Binding determinants of a minibinder for Grainyhead-like protein 1 homolog

The target, Grainyhead-like protein 1 homolog, had the sequence: MKRMACVAEEDICVPQPKKPKVDLQRRVLLYVRKECDEVFDALMLRSPTLNALTEAISEKYALPIDKKARVYQKSKKGVLVNMDDNMIQHYSNEDTFILAVESSAESFRVTLSEI

The starting design, a 63-residue minibinder, had the sequence: SRERNRAEMIARFPEIRGMYEGMSDANFDEFWRDYERVLRETGDAREARREANRRQIRRIQAQ

Predicted starting complex, target first:
């Protein structure tokens, strides 16, 4: 695999990768509410990852931690999109969603709908 | 015992008891192992709960 390189008048040190590194210690603040609620809850993610999102939602809403979570984002145009780490990395603080949770015997489904 | 340990989690963190109710005995034993270890290492029950929750979620979601 290609190693990063630092060039020009400097040493061969590579101070910046071509692709930004994910800062897994960057916290992300979201605002979420259920459709039936009027007021949003603050949801603090420890890192911009799907596992951190699942942890925060489960803790806030006391969801079972021994069931598989299936997480989706619903766009403003109604498109249902699989959630992954890459998507969450592009969230900004105070991004706002309507949260829906549907439970079954072996899993639960979480949908974050864009407003 | 497992029964006592479940009761301790619920008594200490009643607002999130839904996370632990209905959890299988095997899953709870793994969760408790992490919780007890971190509690011993840090003396902080809230931190121990959060770390054990995180590890349990990772185990389940990797499945």
């Amino acid at each position: 695999m290609k190693r990063m390189a630092c060039v020009a008048e400097e040493d061969i040190c590579v101070p910046q990768p071509k692709k930004p590194k994910v800062d897994l210690q960057r916290r992300v603040l979201l605002y979420v509410r259920k459709e039936c609620d009027e007021v949003f809850d603050a949801l603090m993610l420890r890192s911009p990852t799907l596992n951190a999102l699942t942890e925060a939602i489960s803790e806030k809403y006391a969801l079972p931690i021994d069931k598989k979570a299936r997480v989706y984002q619903k766009s403003k145009k109604g498109v249902l999109v699989n959630m992954d780490d890459n998507m969450i990395q592009h969230y900004s603080n105070e991004d706002t969603f309507i949260l829906a949770v549907e439970s079954s015997a072996e899993s639960f489904r979480v949908t974050l709908s864009e407003i | 015992s497992r029964e006592r340990n479940r009761a301790e989690m619920i008594a200490r963190f009643p607002e999130i008891r839904g996370m632990y109710e209905g959890m299988s005995d095997a899953n709870f034993d793994e969760f408790w192992r992490d919780y007890e270890r971190v509690l011993r290492e840090t003396g902080d029950a809230r931190e121990a709960r959060r770390e054990a929750n995180r590890r349990q979620i990772r185990r389940i979601q990797a499945q």

The site on the target comprised a helical face bearing Thr54, Glu55, Ser58 and Glu59, a loop containing Ala62, Ile65, Asp66 and Lys67, and the strand residues Lys68 and Ala69, with Arg46 nearby. It thus offered both nonpolar surface and charges of either sign. All structures here were computer models, and all binding outcomes were predicted from them rather than measured. Every mutation was made in the binder.

Round 1. The mutations were Ile57→Thr/Gln61→Asp. Ile57, in the binder's fourth helix, had packed against target Thr54, Glu55 and Ile65, while Gln61 had hydrogen-bonded to the target backbone at Lys67 and Ala69. The variant was predicted to bind far more loosely than the starting design, which was retained. No reliable complex emerged. Threonine offers less nonpolar surface than isoleucine, and aspartate lacks glutamine's amide donor, so either change could have been responsible.

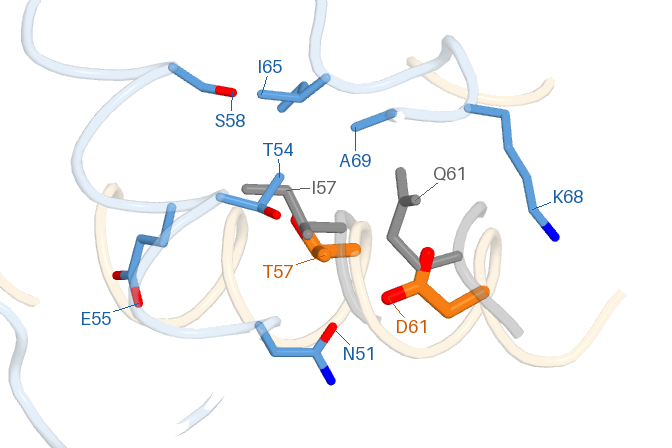
Ile57→Thr/Gln61→Asp overlaid on the earlier pose near target Thr54, Glu55, Ile65 and Lys68, with old side chains in gray, new ones in orange and target residues in blue. Dashes in these pictures mark polar contacts in a single prediction; the discussion ignores those that don't recur across predictions.

Round 2. Ser24→Phe/Arg50→Met replaced a loop serine whose backbone bonded to target Asp66 and a fourth-helix arginine that grazed target Glu59. In the models, the pair seemed strongly unfavorable to binding. The binder could not be placed with certainty. A backbone bond can survive a new side chain, but phenylalanine may have reshaped the loop, and methionine removed a positive charge near an acidic surface.

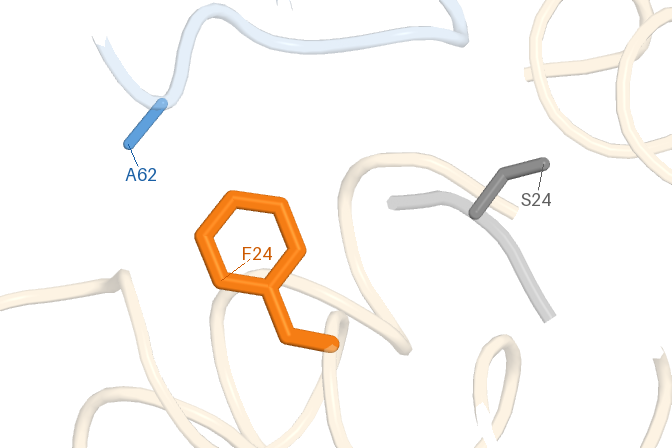
Ser24→Phe overlaid on the earlier pose, with target Ala62.

Round 3. Ile16→Arg/Met23→Glu altered two loop residues, Ile16 having rested on target Ala62 and Met23 on target Ile65 and Asp66. These mutations greatly weakened predicted binding. The models gave no dependable arrangement. Both put charges where nonpolar side chains had packed, which probably carried a cost in shedding water, and Glu23 may also have been repelled by Asp66.

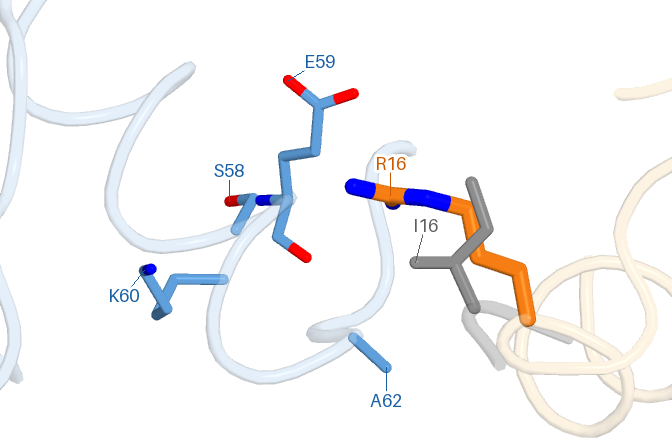
Ile16→Arg overlaid on the earlier pose, beside target Ser58, Glu59, Lys60 and Ala62.

Round 4. Met19→Lys/Ile57→Arg combined changes in the second and fourth helices. Met19 had stretched across target Ser58, Glu59, Ala62 and Ile65, and Ile57 had also met Ile65. It would seem that the pair left computed affinity much lower. The binding geometry was unresolved. Although positive charges might suit the target's nearby glutamates, these positions presumably served better as a nonpolar cover for Ile65.

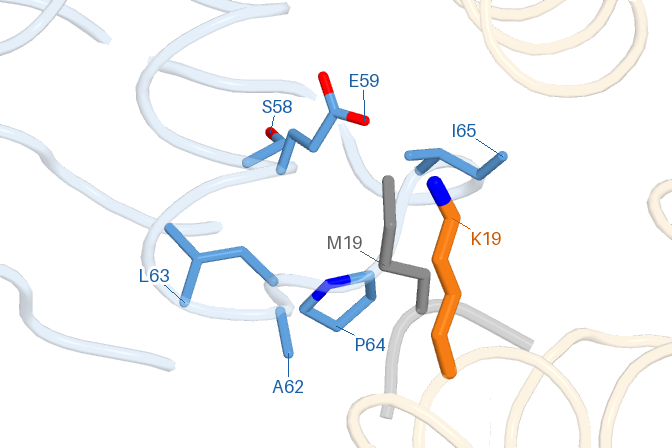
Met19→Lys overlaid on the earlier pose, near target Ser58, Glu59, Ala62 and Ile65.

Round 5. Ile57→Glu/Ile60→Val changed neighboring turns of the fourth helix, where Ile57 had touched target Thr54, Glu55 and Ile65, and Ile60 had lain along target Asp66, Lys67 and Lys68. The variant's affinity was estimated to be far below that of the best design so far, still the starting sequence. No trustworthy complex formed. Glutamate plausibly traded nonpolar packing for repulsion from Glu55, while the shorter valine may have left a gap.

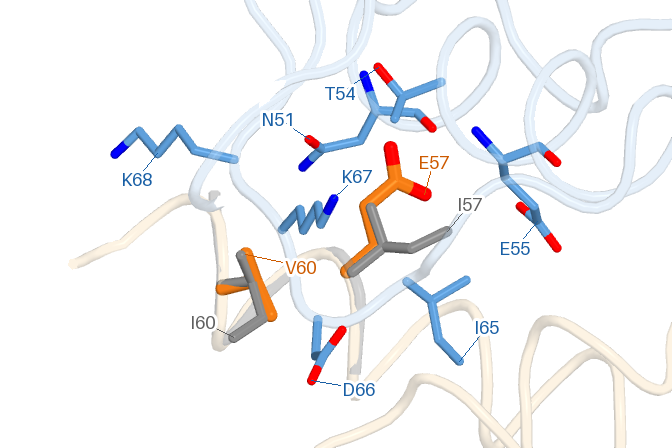
Ile57→Glu/Ile60→Val overlaid on the earlier pose, with target Thr54, Glu55 and Ile65 through Lys68.

Round 6. Arg50→Lys/Ala62→Val involved two peripheral fourth-helix residues, which had only brushed target Glu59 and Lys68, respectively. In this variant, the binder's modeled hold on the target was much weaker. The binder adopted a different pose, with Lys50 forming salt bridges to target Asp95 and Glu114, and Val62 making no lasting contact. The contacts did not explain why such mild substitutions had so large an effect.

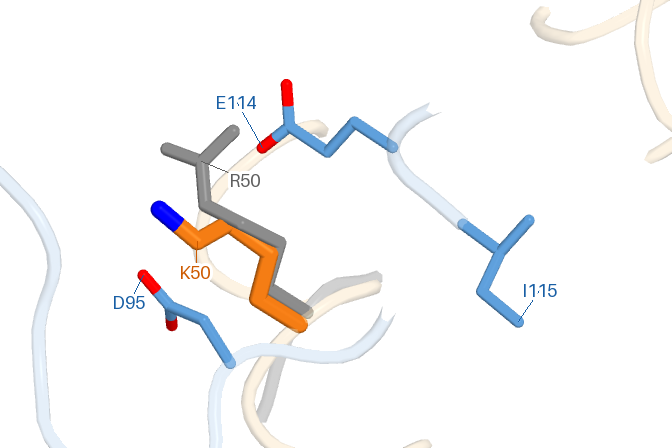
Arg50→Lys near target Asp95, Glu114 and Ile115, with the earlier binder superimposed on the variant's pose.

Round 7. Asn53→Leu/Gln61→Asp replaced a fourth-helix asparagine lying against target Ile65 and the glutamine that bonded to the target backbone at Lys67 and Ala69. The variant was flagged as probably much looser than the best design so far. Leu53 reached target Glu55 and Glu59 as well as Ile65, and binder Arg50 paired with Glu59, though it also approached the like charge of target Arg46. Asp61 kept only its backbone bond to target Lys68. Binder Met19 lost target Ser58, and binder Phe31 lost Ile65. The gains apparently could not offset the missing hydrogen bonds and packing.

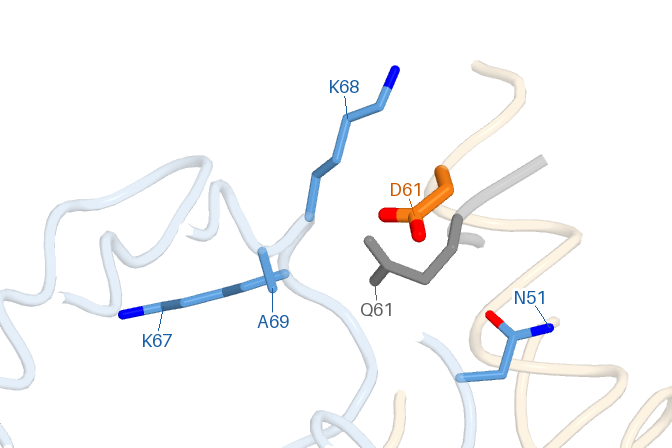
Gln61→Asp beside target Asn51, Lys67, Lys68 and Ala69.

Round 8. Glu15→His/Met19→Tyr exchanged a loop residue that skimmed target Ala62 and the methionine spanning target Ser58, Glu59, Ala62 and Ile65. When placed in the best design so far, the pair seemed highly unfavorable to predicted binding. The binder moved, bringing His15 against target Ser75 and Lys76, and Tyr19 against target Phe40 and Ile115. A rigid ring may have fitted the original surface less well than methionine's pliable chain.

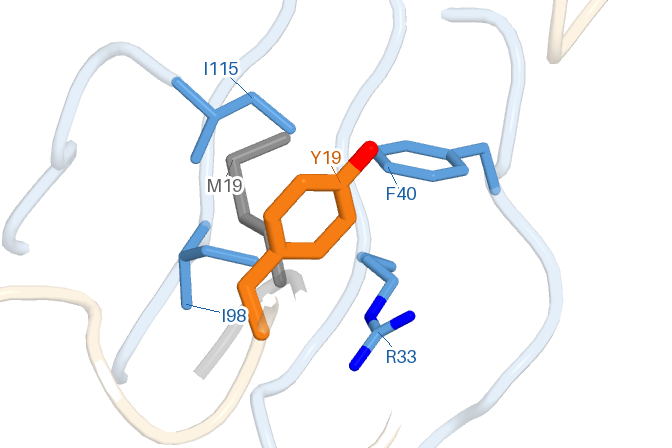
Met19→Tyr near target Arg33, Phe40, Ile98 and Ile115, with the earlier binder superimposed on the variant's pose.

Round 9. Gln61→Asp/Ala62→Pro altered the end of the fourth helix, where Gln61 had engaged target Lys67 through Ala69 and the binder's Ala62 had lightly touched target Lys68. The mutations sharply weakened computed binding. The models settled on no clear position. Aspartate could not donate glutamine's side-chain hydrogen bonds, and proline, which lacks a backbone amide hydrogen, may have distorted the helix end.

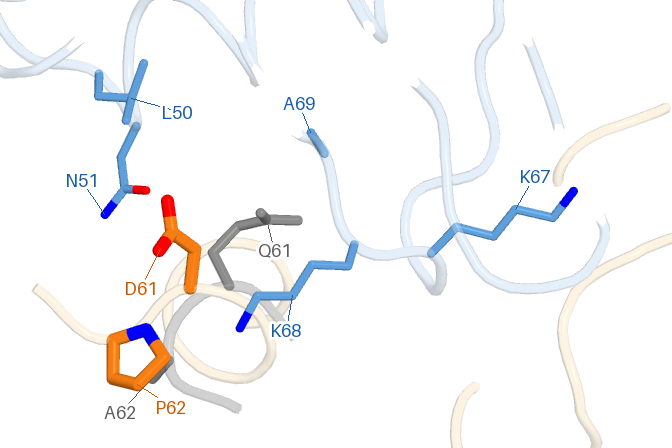
Gln61→Asp/Ala62→Pro overlaid on the earlier pose, near target Asn51, Lys67, Lys68 and Ala69.

Round 10. Met23→Asn/Ile57→Met changed two residues that had met target Ile65, with Met23 also touching target Asp66 and Ile57 touching target Thr54 and Glu55. The pair would seem to have left predicted affinity far lower. The binder's placement was uncertain. Asparagine, like glutamate earlier, probably made a poor substitute for the nonpolar Met23, although the change at position 57 could equally have contributed.

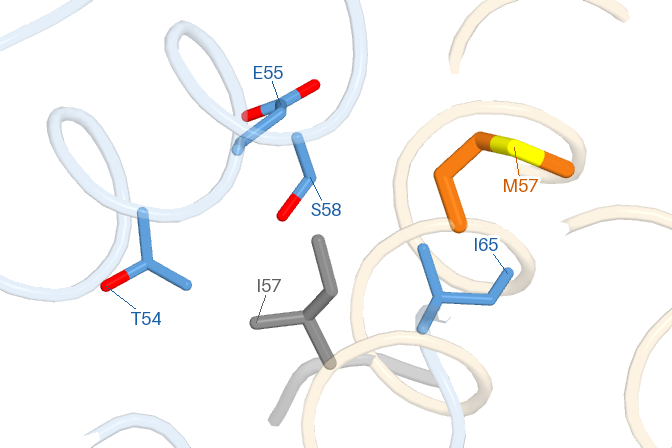
Ile57→Met overlaid on the earlier pose, with target Thr54, Glu55, Ser58 and Ile65.

Round 11. Phe31→Tyr/Ile57→Met added a hydroxyl to a third-helix ring that packed on target Ile65 and replaced the isoleucine lying against target Thr54, Glu55 and Ile65. Affinity was estimated to be much lower than that of the best design so far. Both new residues kept the old contacts, and Met57 added target Ser58. However, binder Met19 lost target Ser58 and Ala62, and binder Ser24 lost its bond to target Asp66. Small changes in shape had evidently unsettled neighboring parts of the interface.

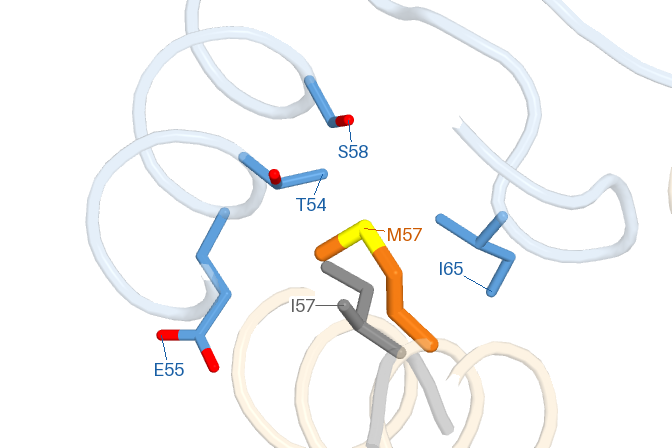
Ile57→Met among target Thr54, Glu55, Ser58 and Ile65.

Round 12. Asn27→Lys/Ile60→Tyr replaced a third-helix residue touching target Asp66 and the isoleucine lying along target Asp66 through Lys68. The variant's predicted hold on the target was far weaker. No credible complex was obtained. Lysine might have paired with Asp66, but its length, or the bulk of tyrosine, may have been hard to accommodate against this loop.

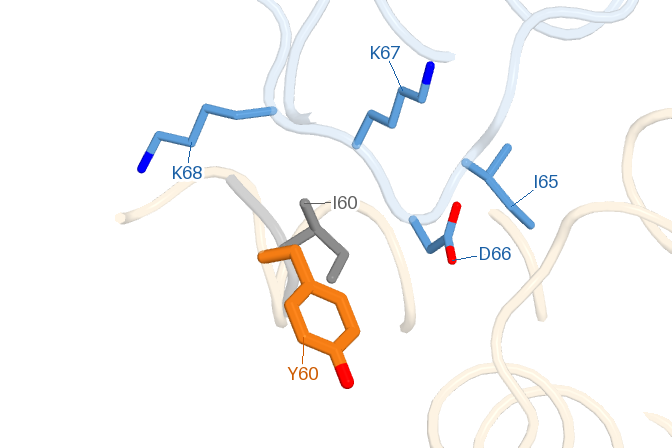
Asn27→Lys/Ile60→Tyr is represented by Ile60→Tyr, overlaid on the earlier pose beside target Ile65 through Lys68.

Round 13. Ser24→Met/Ile57→Phe enlarged the loop residue whose backbone bonded to target Asp66 and the helix residue seated on target Thr54, Glu55 and Ile65. Binding was flagged as probably far looser than in the best design so far. The models did not define an interface. Every replacement of Ile57, nonpolar ones included, had accompanied a large predicted loss, suggesting that its branched shape mattered, though none was tested alone.

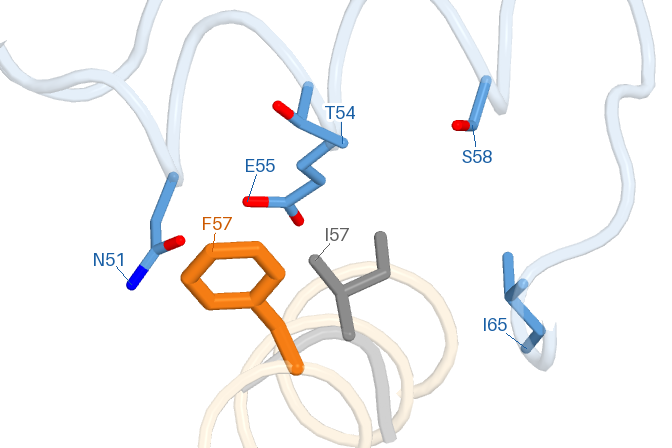
Ile57→Phe overlaid on the earlier pose, near target Thr54, Glu55, Ser58 and Ile65.

Round 14. Gln61→Pro/Ala62→Ser changed the glutamine bonded to target Lys67 through Ala69 and the adjacent alanine, which just reached target Lys68. The combination appeared very unfavorable to modeled binding. The pose remained in doubt. Proline offered no side-chain donor and may have bent the helix where the binder's backbone met Lys68; the contribution of serine could not be separated.

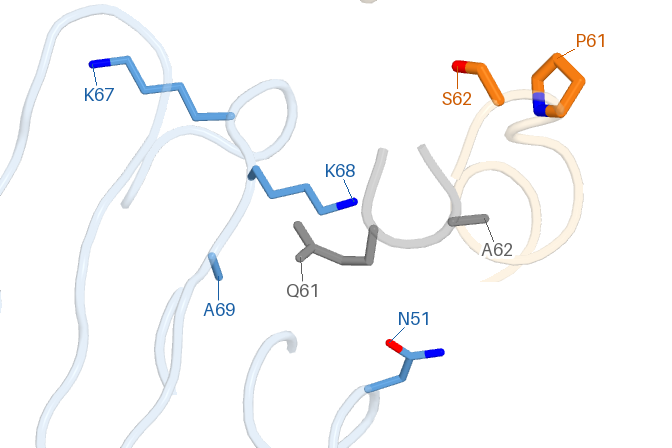
Gln61→Pro/Ala62→Ser overlaid on the earlier pose, with target Asn51, Lys67, Lys68 and Ala69.

Round 15. Tyr20→Trp/Ile60→Met substituted a second-helix ring resting on target Ile65 and the isoleucine beside target Asp66 through Lys68. These mutations severely weakened predicted binding. The binder found no well-supported position. Tryptophan may have crowded the residues around Ile65. Alternatively, position 60 may have depended on isoleucine's shape, a reading consistent with the valine and tyrosine variants.

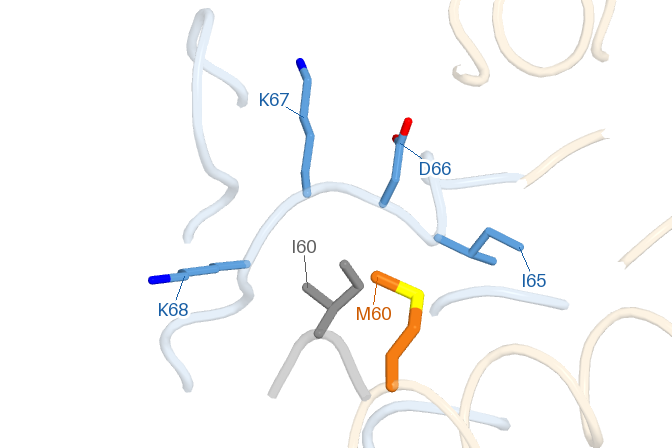
Ile60→Met beside target Ile65, Asp66, Lys67 and Lys68.

Round 16. Met19→Leu/Arg49→Tyr replaced the methionine covering target Ser58, Glu59, Ala62 and Ile65, together with a fourth-helix arginine that formed a salt bridge to Glu59. It would seem that expected affinity was left much lower. The complex could not be modeled reliably. Tyrosine could not reproduce the ion pair, and leucine, though nonpolar, may have lacked methionine's reach.

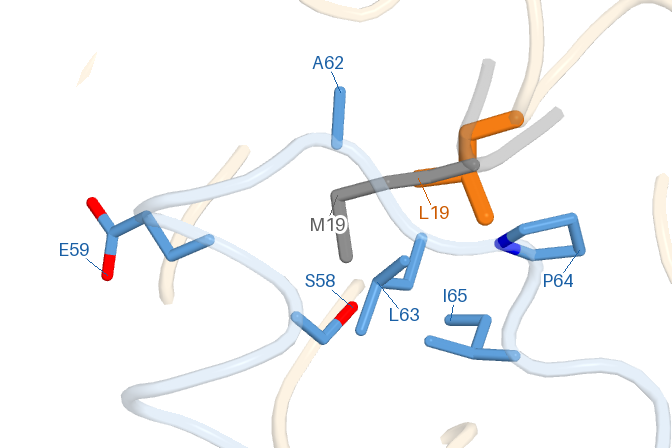
Met19→Leu near target Ser58, Glu59, Ala62 and Ile65.

Round 17. Met19→His/Arg54→Thr changed the same methionine and a fourth-helix arginine that paired with target Glu55 while lying close to target Arg46. The variant's affinity was estimated to fall far short of that of the best design so far. No convincing arrangement resulted. Threonine removed a possible repulsion from Arg46 but also the salt bridge, and histidine, like the other replacements of Met19, lacked its combination of length, flexibility and nonpolar character.

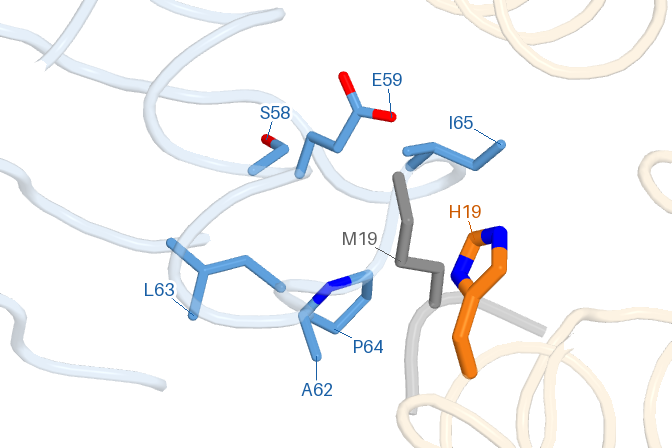
Met19→His overlaid on the earlier pose, near target Ser58, Glu59, Ala62 and Ile65.

Round 18. Ile16→Phe/Gln61→Arg replaced the loop isoleucine resting on target Ala62 and the glutamine bonded to target Lys67 through Ala69. In this variant, the binder's predicted hold on the target was stronger, and it became the best design so far. Phe16 covered target Glu59 as well as Ala62. Arg61 gave up the glutamine's contacts, instead packing against target Leu50 and Asn51 and hydrogen-bonding to Asn51, while binder Met19 lost target Ser58. The ring probably supplied broader nonpolar packing, and arginine, unlike aspartate or proline, still had a side-chain donor. Neither mutation could be credited alone.

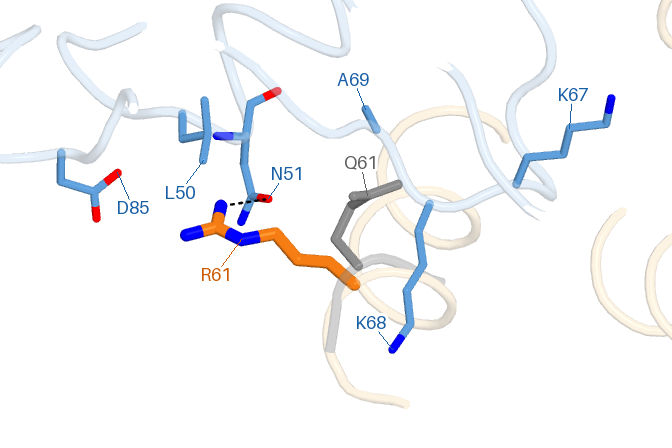
Gln61→Arg near target Leu50, Asn51, Lys67, Lys68 and Ala69.

Round 19. Gln56→Leu/Arg61→Gln was made in the design carrying Phe16 and Arg61. Gln56, in the fourth helix, had touched target Ile65, and Arg61 had engaged target Leu50 and Asn51. The variant was flagged as probably tighter than the best design so far and replaced it. Leu56 packed on target Ile65 and Asp66, and Gln61 recovered its hydrogen bonds to target Lys67 through Ala69. Binder Arg50 gained a salt bridge to target Glu59, while binder Ile60 lost Lys68. Leucine probably suited the nonpolar Ile65 better than an amide did, but the restored glutamine may have shared in the gain.

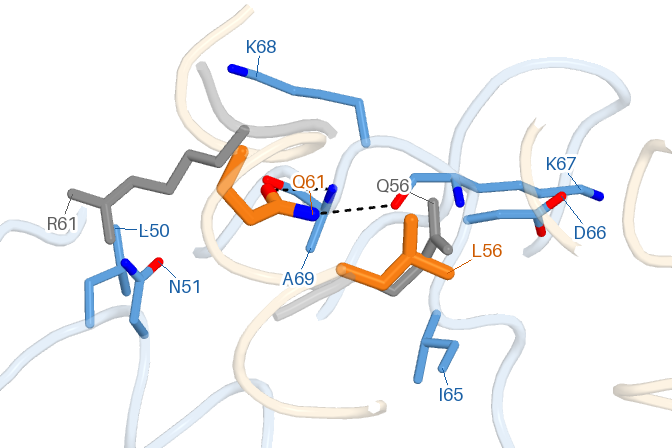
Gln56→Leu/Arg61→Gln with target Leu50, Asn51 and Ile65 through Ala69.

The round 19 variant was the best overall, with the sequence: SRERNRAEMIARFPEFRGMYEGMSDANFDEFWRDYERVLRETGDAREARREANRRLIRRIQAQ

It differed from the starting design only by Ile16→Phe/Gln56→Leu. Together these mutations gave far better predicted binding, with a confidently modeled interface.

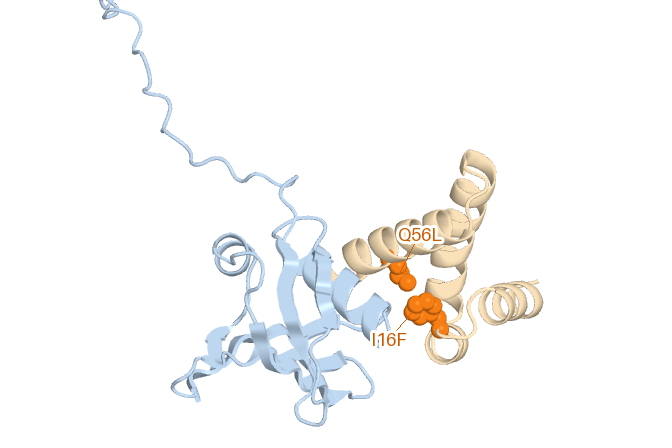
The whole final complex, with the target in pale blue, the binder in pale orange and the side chains that differ from the start as orange spheres.

The predictions favored a close, largely nonpolar cover for target Ile65, supplied by binder Met19, Met23, Phe31, Asn53, Leu56 and Ile57, and extended by Phe16 over target Glu59 and Ala62 and by Ile60 along target Asp66 and Lys67. Flexible methionines suited positions 19 and 23, and branched isoleucines suited 57 and 60. Around this core, the preferred design placed binder Arg49 and Arg50 against target Glu59, and the Ser24 backbone and Asn27 against target Asp66. Position 61 appeared to need a long hydrogen-bond donor, with glutamine reaching the target backbone at Lys67 and Ala69 and arginine finding target Asn51 instead.

Because mutations came in pairs, the cautions drawn from them were inferences. The models disfavored charged or polar replacements for the nonpolar packing residues, bulky residues at position 24, aspartate at 61, and proline near the end of the fourth helix. Even conservative exchanges at 19, 57 and 60 accompanied large predicted losses, so the models favored keeping those shapes and adding nonpolar surface beside them, at positions 16 and 56.